# Mutating a nanobody against ribosomal protein uS15

Our starting design was a 122-residue nanobody, modelled against the helices of uS15, a protein of the bacterial small ribosomal subunit. The structures and binding outcomes you will meet here were all computed, and none was measured.

The target sequence: MVEKKTTNIAEKNNSKKDVKKNDSGSSEFQVTVFTKRIKTLTEHLKINKKDHNTRRGLMRLVGKRKKILSYLKGKSTDRYDSIIKSLGLRR

The starting nanobody: QVQLQESGGGLVQAGGSLRLSCAKSGRGLRPVVMGWFRQAPGKEREFVAAIDFPRNITNYADSVKGRFTILRDKGMNTAYLQMNSLEPEDTAVYYCAADIQPRNGPTFRIFWGQGTQVTVSS

Here is the predicted structure of the unmutated complex.
Amino acid sequence: MVEKKTTNIAEKNNSKKDVKKNDSGSSEFQVTVFTKRIKTLTEHLKINKKDHNTRRGLMRLVGKRKKILSYLKGKSTDRYDSIIKSLGLRR
Amino acid sequence: QVQLQESGGGLVQAGGSLRLSCAKSGRGLRPVVMGWFRQAPGKEREFVAAIDFPRNITNYADSVKGRFTILRDKGMNTAYLQMNSLEPEDTAVYYCAADIQPRNGPTFRIFWGQGTQVTVSS
Repeated sequence: MVEKKTTNIAEKNNSKKDVKKNDSGSSEFQVTVFTKRIKTLTEHLKINKKDHNTRRGLMRLVGKRKKILSYLKGKSTDRYDSIIKSLGLRR
Repeated sequence: QVQLQESGGGLVQAGGSLRLSCAKSGRGLRPVVMGWFRQAPGKEREFVAAIDFPRNITNYADSVKGRFTILRDKGMNTAYLQMNSLEPEDTAVYYCAADIQPRNGPTFRIFWGQGTQVTVSS
């Protein structure tokens, strides 16, 4: 059971890796991904207003993105400003 | 079932150019964000570029801004990385990643390609 699952599970389970794992620029990719997922779920919930499981998932994604953005801002103001401008956040 | 296939890597002299491709194959799910990463020997994998497919919004690492361009195809299955003004420091295995959205529901997955070698000689 040890072999091939390590790579796939790490990519699927990204729970521990999402949090300040490294500074190789993966923060920008993760913020981009989370921003798109947040938008998708927000549109879904406009139509499916009683989908409370999806609403909880949306709130979790918002929290994850906030943590990554806070980490990035502490690490590099320039990288933070660039990604915020690129994605149209804080406007 | 879903696979990402990188191509276009190879050996090039400093100052040269290469174009990498990353094509999604498999079921009818569409990528919504695609990106490129690279890993040089003995170093951690680092972000290079990302693109939001529907809106064509791009992001780049500072080390490649102005030299690399990420593009998408009209069919929404392929991302390209145009690499110009290559330097020996760009030598690495380049990996494609994609966030793929299912048609119904909130489950998302990130898929990775196997990588393609880019070698820049001086």

We number each chain sequentially, without an antibody numbering scheme. The nanobody's framework residues F37 and F47 covered the target around F29, and its CDR1 residues V32 and V33 lay against target K36. In CDR2, N59 hydrogen-bonded to target T32, while R55 sat near target K36 and K39. From CDR3, D99 formed a salt bridge with target R37, and F108 rested on target R37 and T40.

A script chose the mutations, all of them in the nanobody. Each mutant was built on the current lead, the best design up to that point, and compared with it.

## P54E

We began with P54E, and the prediction was that binding went up. This CDR2 proline had only grazed target K36. Glutamate formed a salt bridge with that lysine, and the nanobody shifted a little or more in its seat. Pairing opposite charges plausibly explained the gain, and this mutant became the current lead.

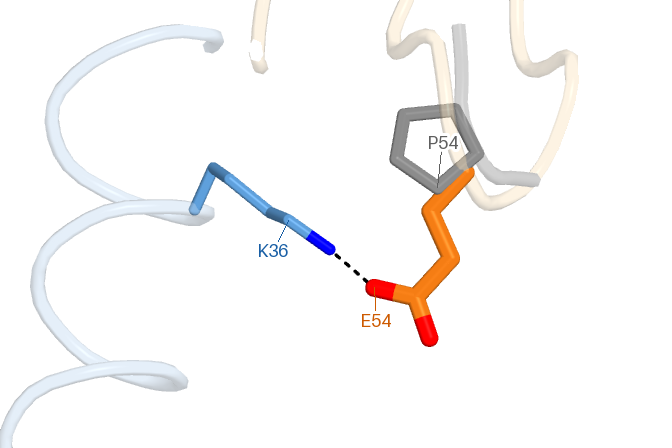
P54E beside target K36, with the old side chain in gray, the new one in orange and the target in blue. Throughout, dashed lines are the polar contacts of just the one model drawn; the text counts only contacts that most of the models share.

## T58A, Q101K and P106L

Three changes came next: T58A, Q101K and P106L. The predicted outcome was a large improvement. Position 58 in CDR2 still just brushed target S86, and position 101 in CDR3 still just brushed target T40. Farther along CDR3, P106 had touched target T54, whereas leucine settled against target L41 and H44, a sensible home for a hydrophobic side chain. As the nanobody repositioned, its D52 also gained a salt bridge with target K36. We could not divide the credit among the mutations, and all three entered the current lead.

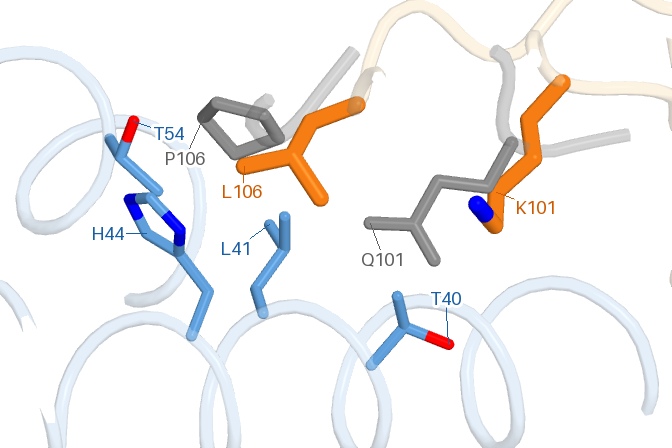
P106L and Q101K with target T40, L41, H44 and T54.

## F111N

Introduced into the nanobody, F111N gave a predicted affinity that was badly compromised. Neither residue at this CDR3 position touched the target consistently. Yet the complex rearranged: nanobody L106 left target L41 and H44, and F108 left target R37. Perhaps the phenylalanine had supported the loop's shape, though the contacts could not tell us. We kept F111.

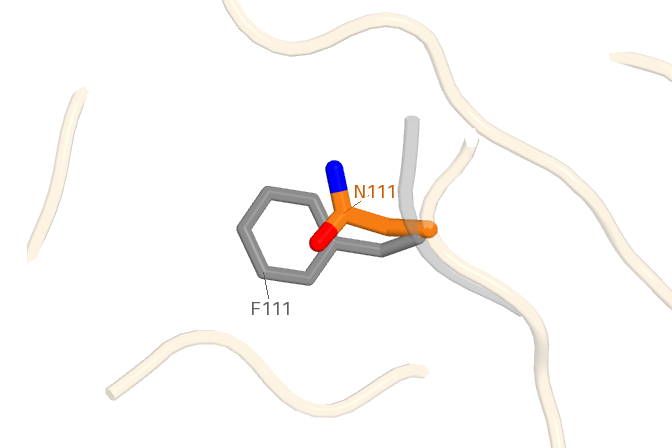
F111N, with the old nanobody laid onto the new pose and no target residue near enough to draw.

## D99L

For D99L, the call was that predicted binding fell sharply. This CDR3 aspartate had touched target V33 and paired with target R37. With leucine, no reliable binding arrangement emerged. Leucine is similar in size but uncharged, so the missing salt bridge was the likely cause. The current lead stood.

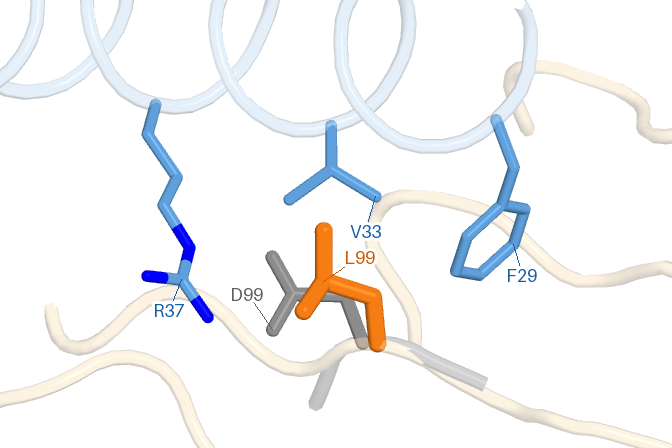
D99L laid onto the earlier design's pose, with target F29, V33 and R37.

## F108A

The next change, F108A, brought a steep decline in predicted binding. The CDR3 ring had spanned target R37, T40 and L41. Alanine instead touched target F34 in a displaced complex, where nanobody L106 lost target H44 and F47 lost target F29. A methyl group probably offered too little surface to hold the loop in place, and F108 stayed.

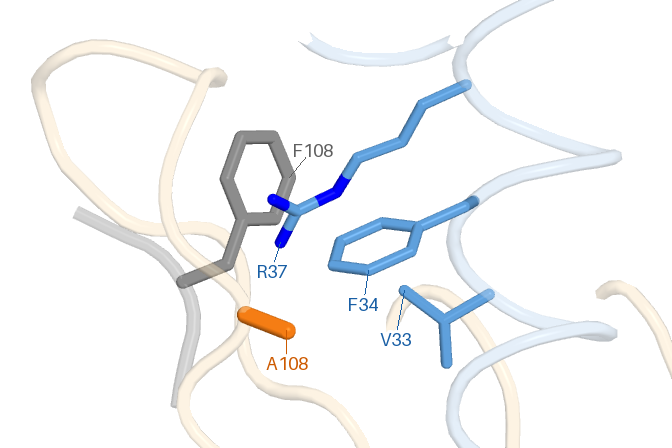
F108A near target V33, F34 and R37, with the old nanobody laid onto the new pose.

## D99F and R109Q

Together, D99F and R109Q left the modelled affinity severely weakened. In CDR3, D99 had paired with target R37, while R109 had only skimmed it. The mutant could not be placed with confidence. An aromatic ring cannot supply a salt bridge, which fitted what we saw with D99L, although R109Q may have contributed. Neither was kept.

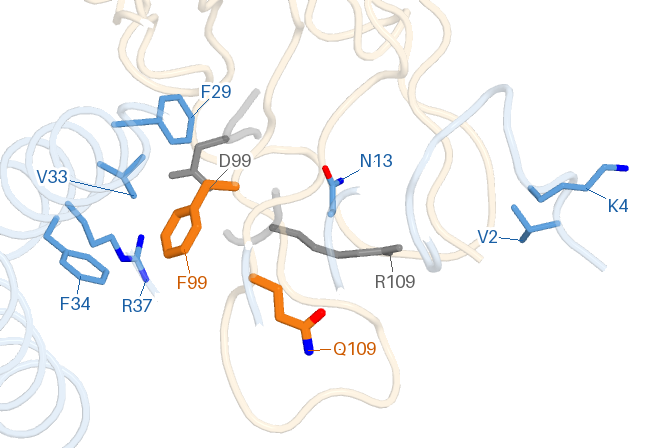
D99F and R109Q among target residues including F29, V33, F34 and R37.

## L106D and R109F

With L106D and R109F, both in CDR3, predicted binding went far down. L106 had rested on target L41 and H44, and R109 had lain at the fringe of target R37. Again we had no trustworthy complex to inspect. A carboxylate would be a poor partner for target L41, but the two mutations could not be separated. The current lead was unchanged.

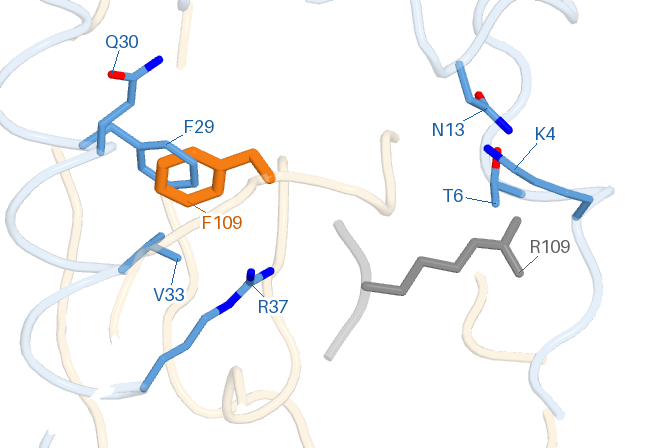
R109F laid onto the earlier design's pose, with target residues including F29, Q30, V33 and R37.

## D52E and R55D

Two changes were made in CDR2, D52E and R55D, and the computed outcome was an improvement. R55 had held a positive charge near target K39; aspartate there formed salt bridges with both target K36 and K39. The longer E52 still lay against K36 but moved its salt bridge from K36 to K39. In the adjusted complex, nanobody E54 gave up its own bridge to K36.

Turning repulsion into attraction was an appealing explanation, though neither mutation was tested alone. Both joined the current lead.

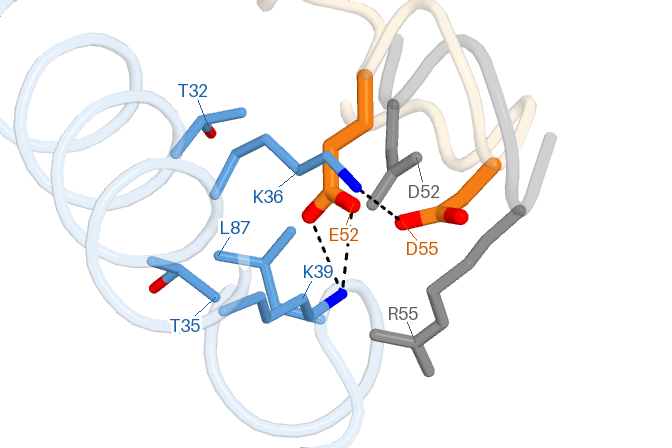
D52E and R55D with target T32, T35, K36, K39 and L87.

## F53M, I57K and D99L

Combining F53M, I57K and D99L gave a predicted affinity that was greatly reduced. In CDR2, F53 had made no lasting contact, and I57 had lightly touched target K39, S86 and L87. The mutant found no dependable placement. Since D99L alone had done the same, losing the CDR3 bridge to target R37 could have been enough, and we learned little about the other two. All were dropped.

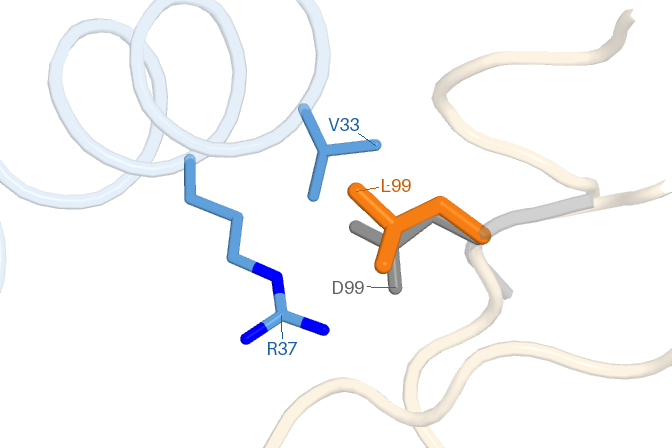
D99L laid onto the earlier design's pose, beside target V33 and R37.

## E54V and N104S

The call for E54V with N104S was that predicted binding went down. By now E54 in CDR2 only grazed target K36, and valine made closer contact with it. Position 104 in CDR3 stayed clear of the target either way. Nanobody E52 switched its bridge from target K39 to K36, and A50 lost target T32. Even an unpaired glutamate may have helped near these lysines, but the serine could also have mattered. We kept the current lead.

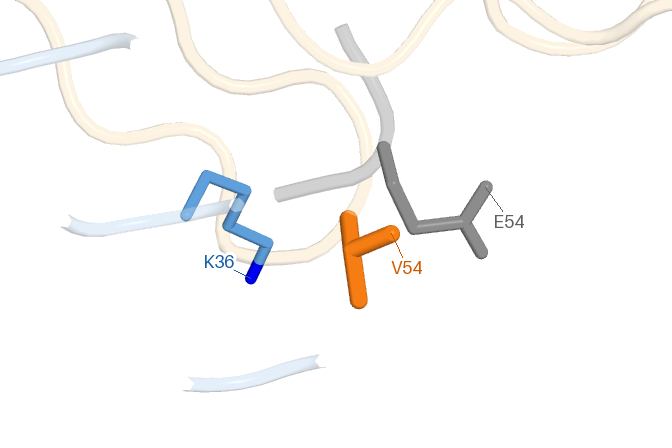
E54V next to target K36.

## D99L

D99L was then made alone in the current lead, and the result was a large drop in predicted binding. Once more, removing the CDR3 aspartate that touched target V33 and bridged to target R37 left no credible complex. The extra acidity in CDR2 apparently could not compensate, so D99 remained.

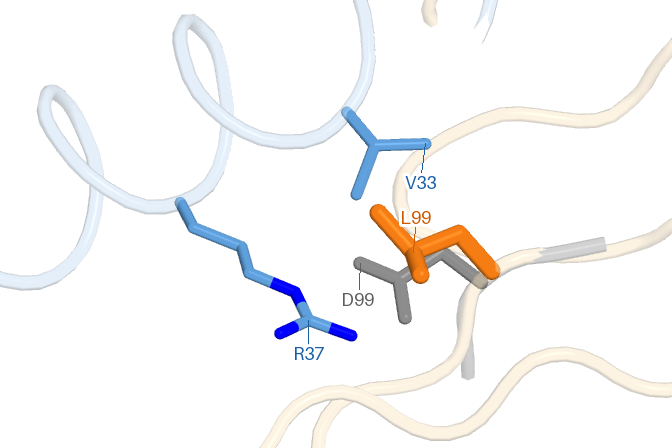
D99L with target V33 and R37, the mutant laid onto the earlier design's pose.

## L29Y, A50R and E52N

When L29Y, A50R and E52N went in, the expected affinity suffered heavily. Position 29 in CDR1 stayed off the target. In CDR2, A50 had touched target T32; arginine hydrogen-bonded to it and reached target F29 too. N52 remained against target K36 but lacked the charge to bridge to K39. The nanobody moved, and its F47 lost target E28 and F29. Crowding and lost charge were both plausible causes, and we discarded the set.

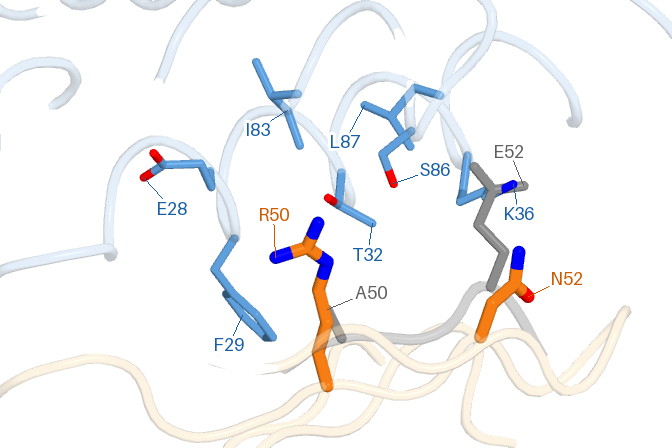
A50R and E52N among target residues including E28, F29, T32 and K36.

## A50K, D55N and N104E

For A50K, D55N and N104E, the prediction had binding well down. Like arginine, K50 reached target F29 and hydrogen-bonded to target T32, but nanobody N59 lost its own bond to T32 as the complex shifted. Neutral N55 gave up the bridges to target K36 and K39, and E104 made no persistent contact. The new contacts in CDR2 seemed a poor trade for the old ones. None of these was carried forward.

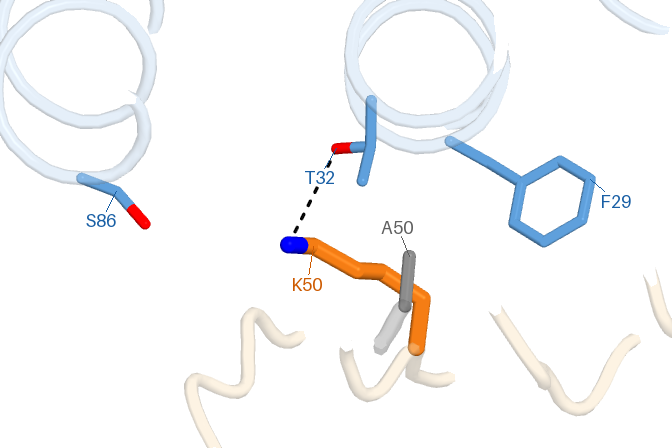
A50K with target F29, T32 and S86.

## F108I

The single change F108I produced a major decline in computed binding. Isoleucine left the ring's site on target R37, T40 and L41 for target V33 and F34, and nanobody L106 came off target H44. Hydrophobicity alone was apparently insufficient here; the flat shape of phenylalanine probably mattered. We retained F108.

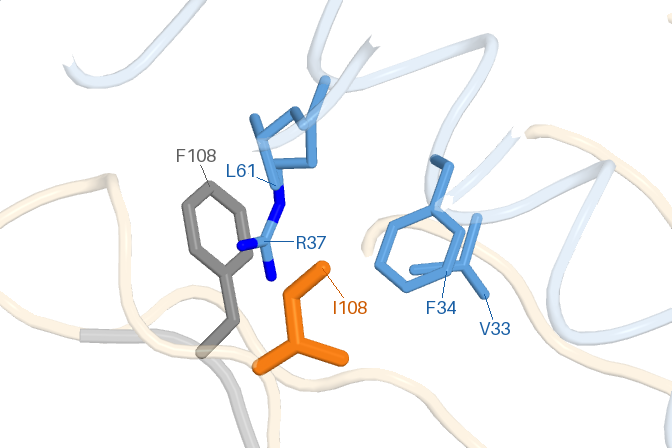
F108I near target V33, F34, R37 and L61, with the old nanobody laid onto the new pose.

## D55N, L106A and F108W

Introduced together, D55N, L106A and F108W gave a much poorer predicted affinity. In the rearranged complex, N55 in CDR2 merely brushed the target lysines that aspartate had paired with. In CDR3, A106 lost target L41 and H44, and W108 kept target R37 but not T40 or L41. With both loops losing contacts, we could not blame the larger ring alone. The current lead held.

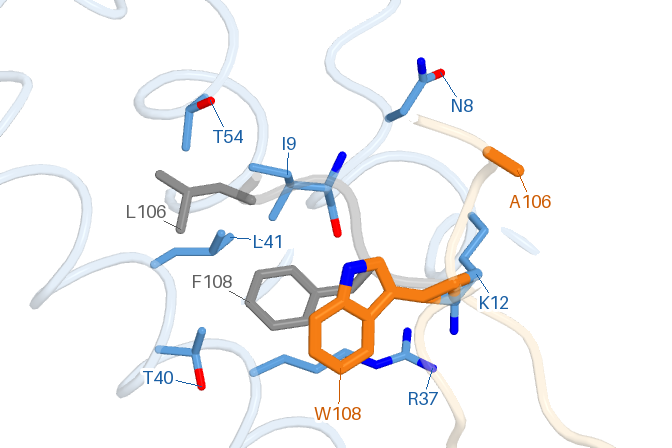
F108W and L106A with target residues including R37, T40, L41 and T54.

## A50L, R109K and I110D

The call on A50L, R109K and I110D was that modelled binding dropped a long way. L50 spread from target T32 onto E28 and F29. In CDR3, K109 lost the arginine's contact with target I9, while D110 made a bridge to target R37, which isoleucine had only skimmed. But the nanobody shifted, and its E52 and D55 both lost their bridges to target K39. The new salt bridge seemingly did not offset that disruption, and we kept none of the three.

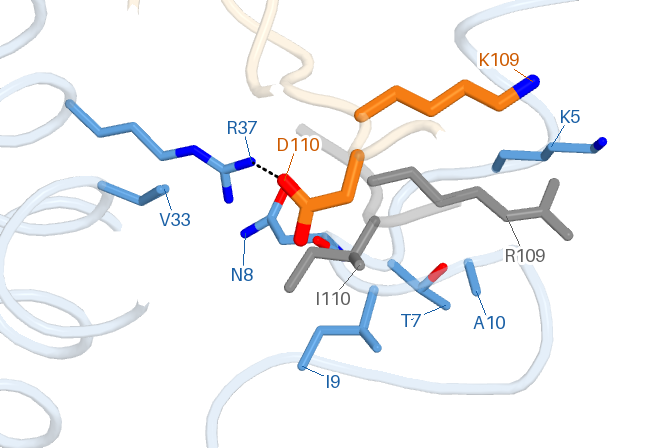
I110D and R109K with target residues including N8, I9, V33 and R37.

## G35W and A50V

Two changes followed, G35W and A50V, and predicted binding declined severely. G35 in CDR1 had sat just within reach of target F29, and A50 in CDR2 against target T32. No convincing complex formed. There may have been no room for the added bulk, especially a tryptophan in place of glycine. Both small residues stayed.

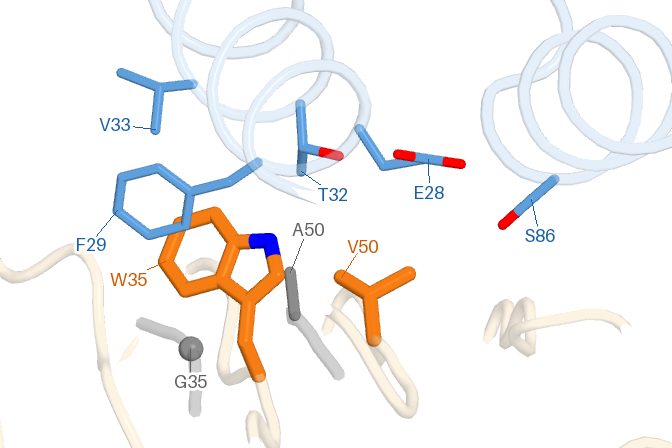
G35W and A50V with target E28, F29, T32, V33 and S86.

## F108R

With F108R, the predicted affinity was strongly compromised. Arginine still touched target R37, but it set one positive charge beside another and lost target T40 and L41. Neighbouring L106 in CDR3 also let go of target L41 and H44 as the nanobody moved. Repulsion probably compounded the loss of the ring, and the mutant was set aside.

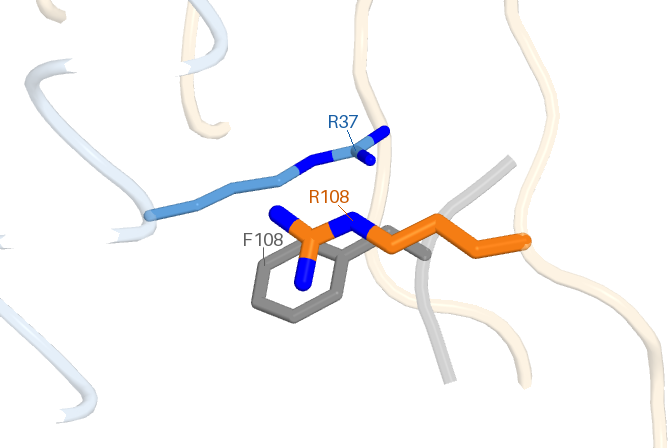
F108R beside target R37.

## V32A

For V32A, the call was that predicted binding stayed about flat. The CDR1 valine had leaned on target K36, which alanine scarcely reached. With the nanobody reseated, its E52 traded a bridge to target K39 for one to K36, and D55 lost its bridge to K36. The valine therefore seemed dispensable, and the exact charge pairings somewhat flexible. With no gain, the current lead stayed.

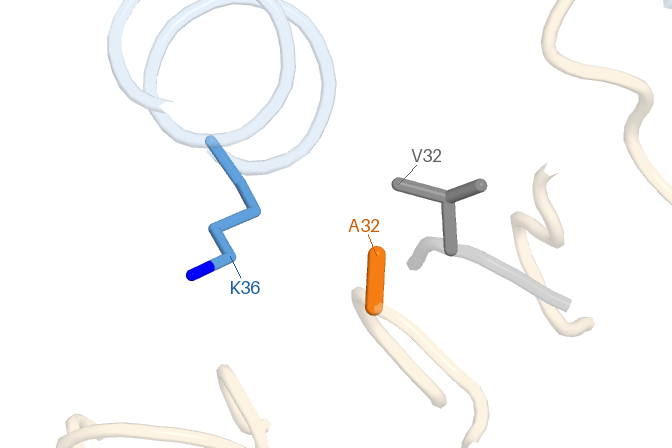
V32A next to target K36.

## The resulting design and what uS15 asks of a binder

The best design was the one completed by D52E and R55D, which also carried P54E, T58A, Q101K and P106L. It was predicted to bind far better than the start, with a confidently modelled interface.

Its sequence: QVQLQESGGGLVQAGGSLRLSCAKSGRGLRPVVMGWFRQAPGKEREFVAAIEFEDNIANYADSVKGRFTILRDKGMNTAYLQMNSLEPEDTAVYYCAADIKPRNGLTFRIFWGQGTQVTVSS

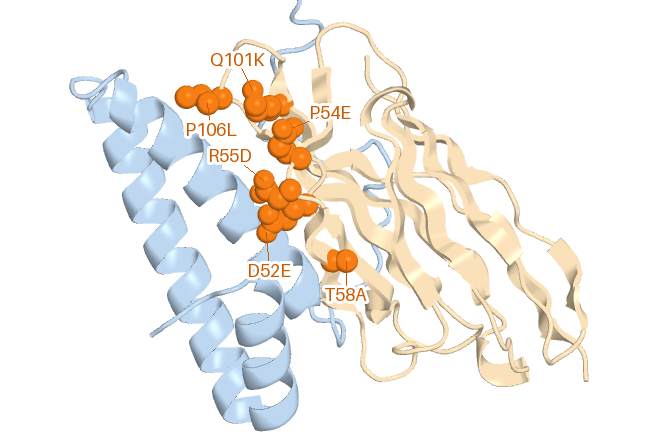
The whole final complex, with the target in pale blue, the nanobody in pale orange and the side chains that differ from the start as orange spheres.

So what did the predictions favor? Above all, they favored acidic side chains facing the basic residues of the target helix: nanobody D99 against target R37, and E52, E54 and D55 around target K36 and K39. They also favored phenylalanine at nanobody position 108, lying across target R37, T40 and L41. Leucine at 106, against target L41 and H44, suited the site as well, though it was never tested alone. Nanobody F37 and F47 around target F29, and N59 at target T32, completed the interface but were never mutated.

The predictions argued against hydrophobic replacements for D99, against small, branched or positive side chains at 108, and against swapping F111 for asparagine, even though it made no steady contact. More tentatively, since these mutations always came with others, they favored keeping positions 35 and 50 small and avoiding neutral replacements for the CDR2 acids.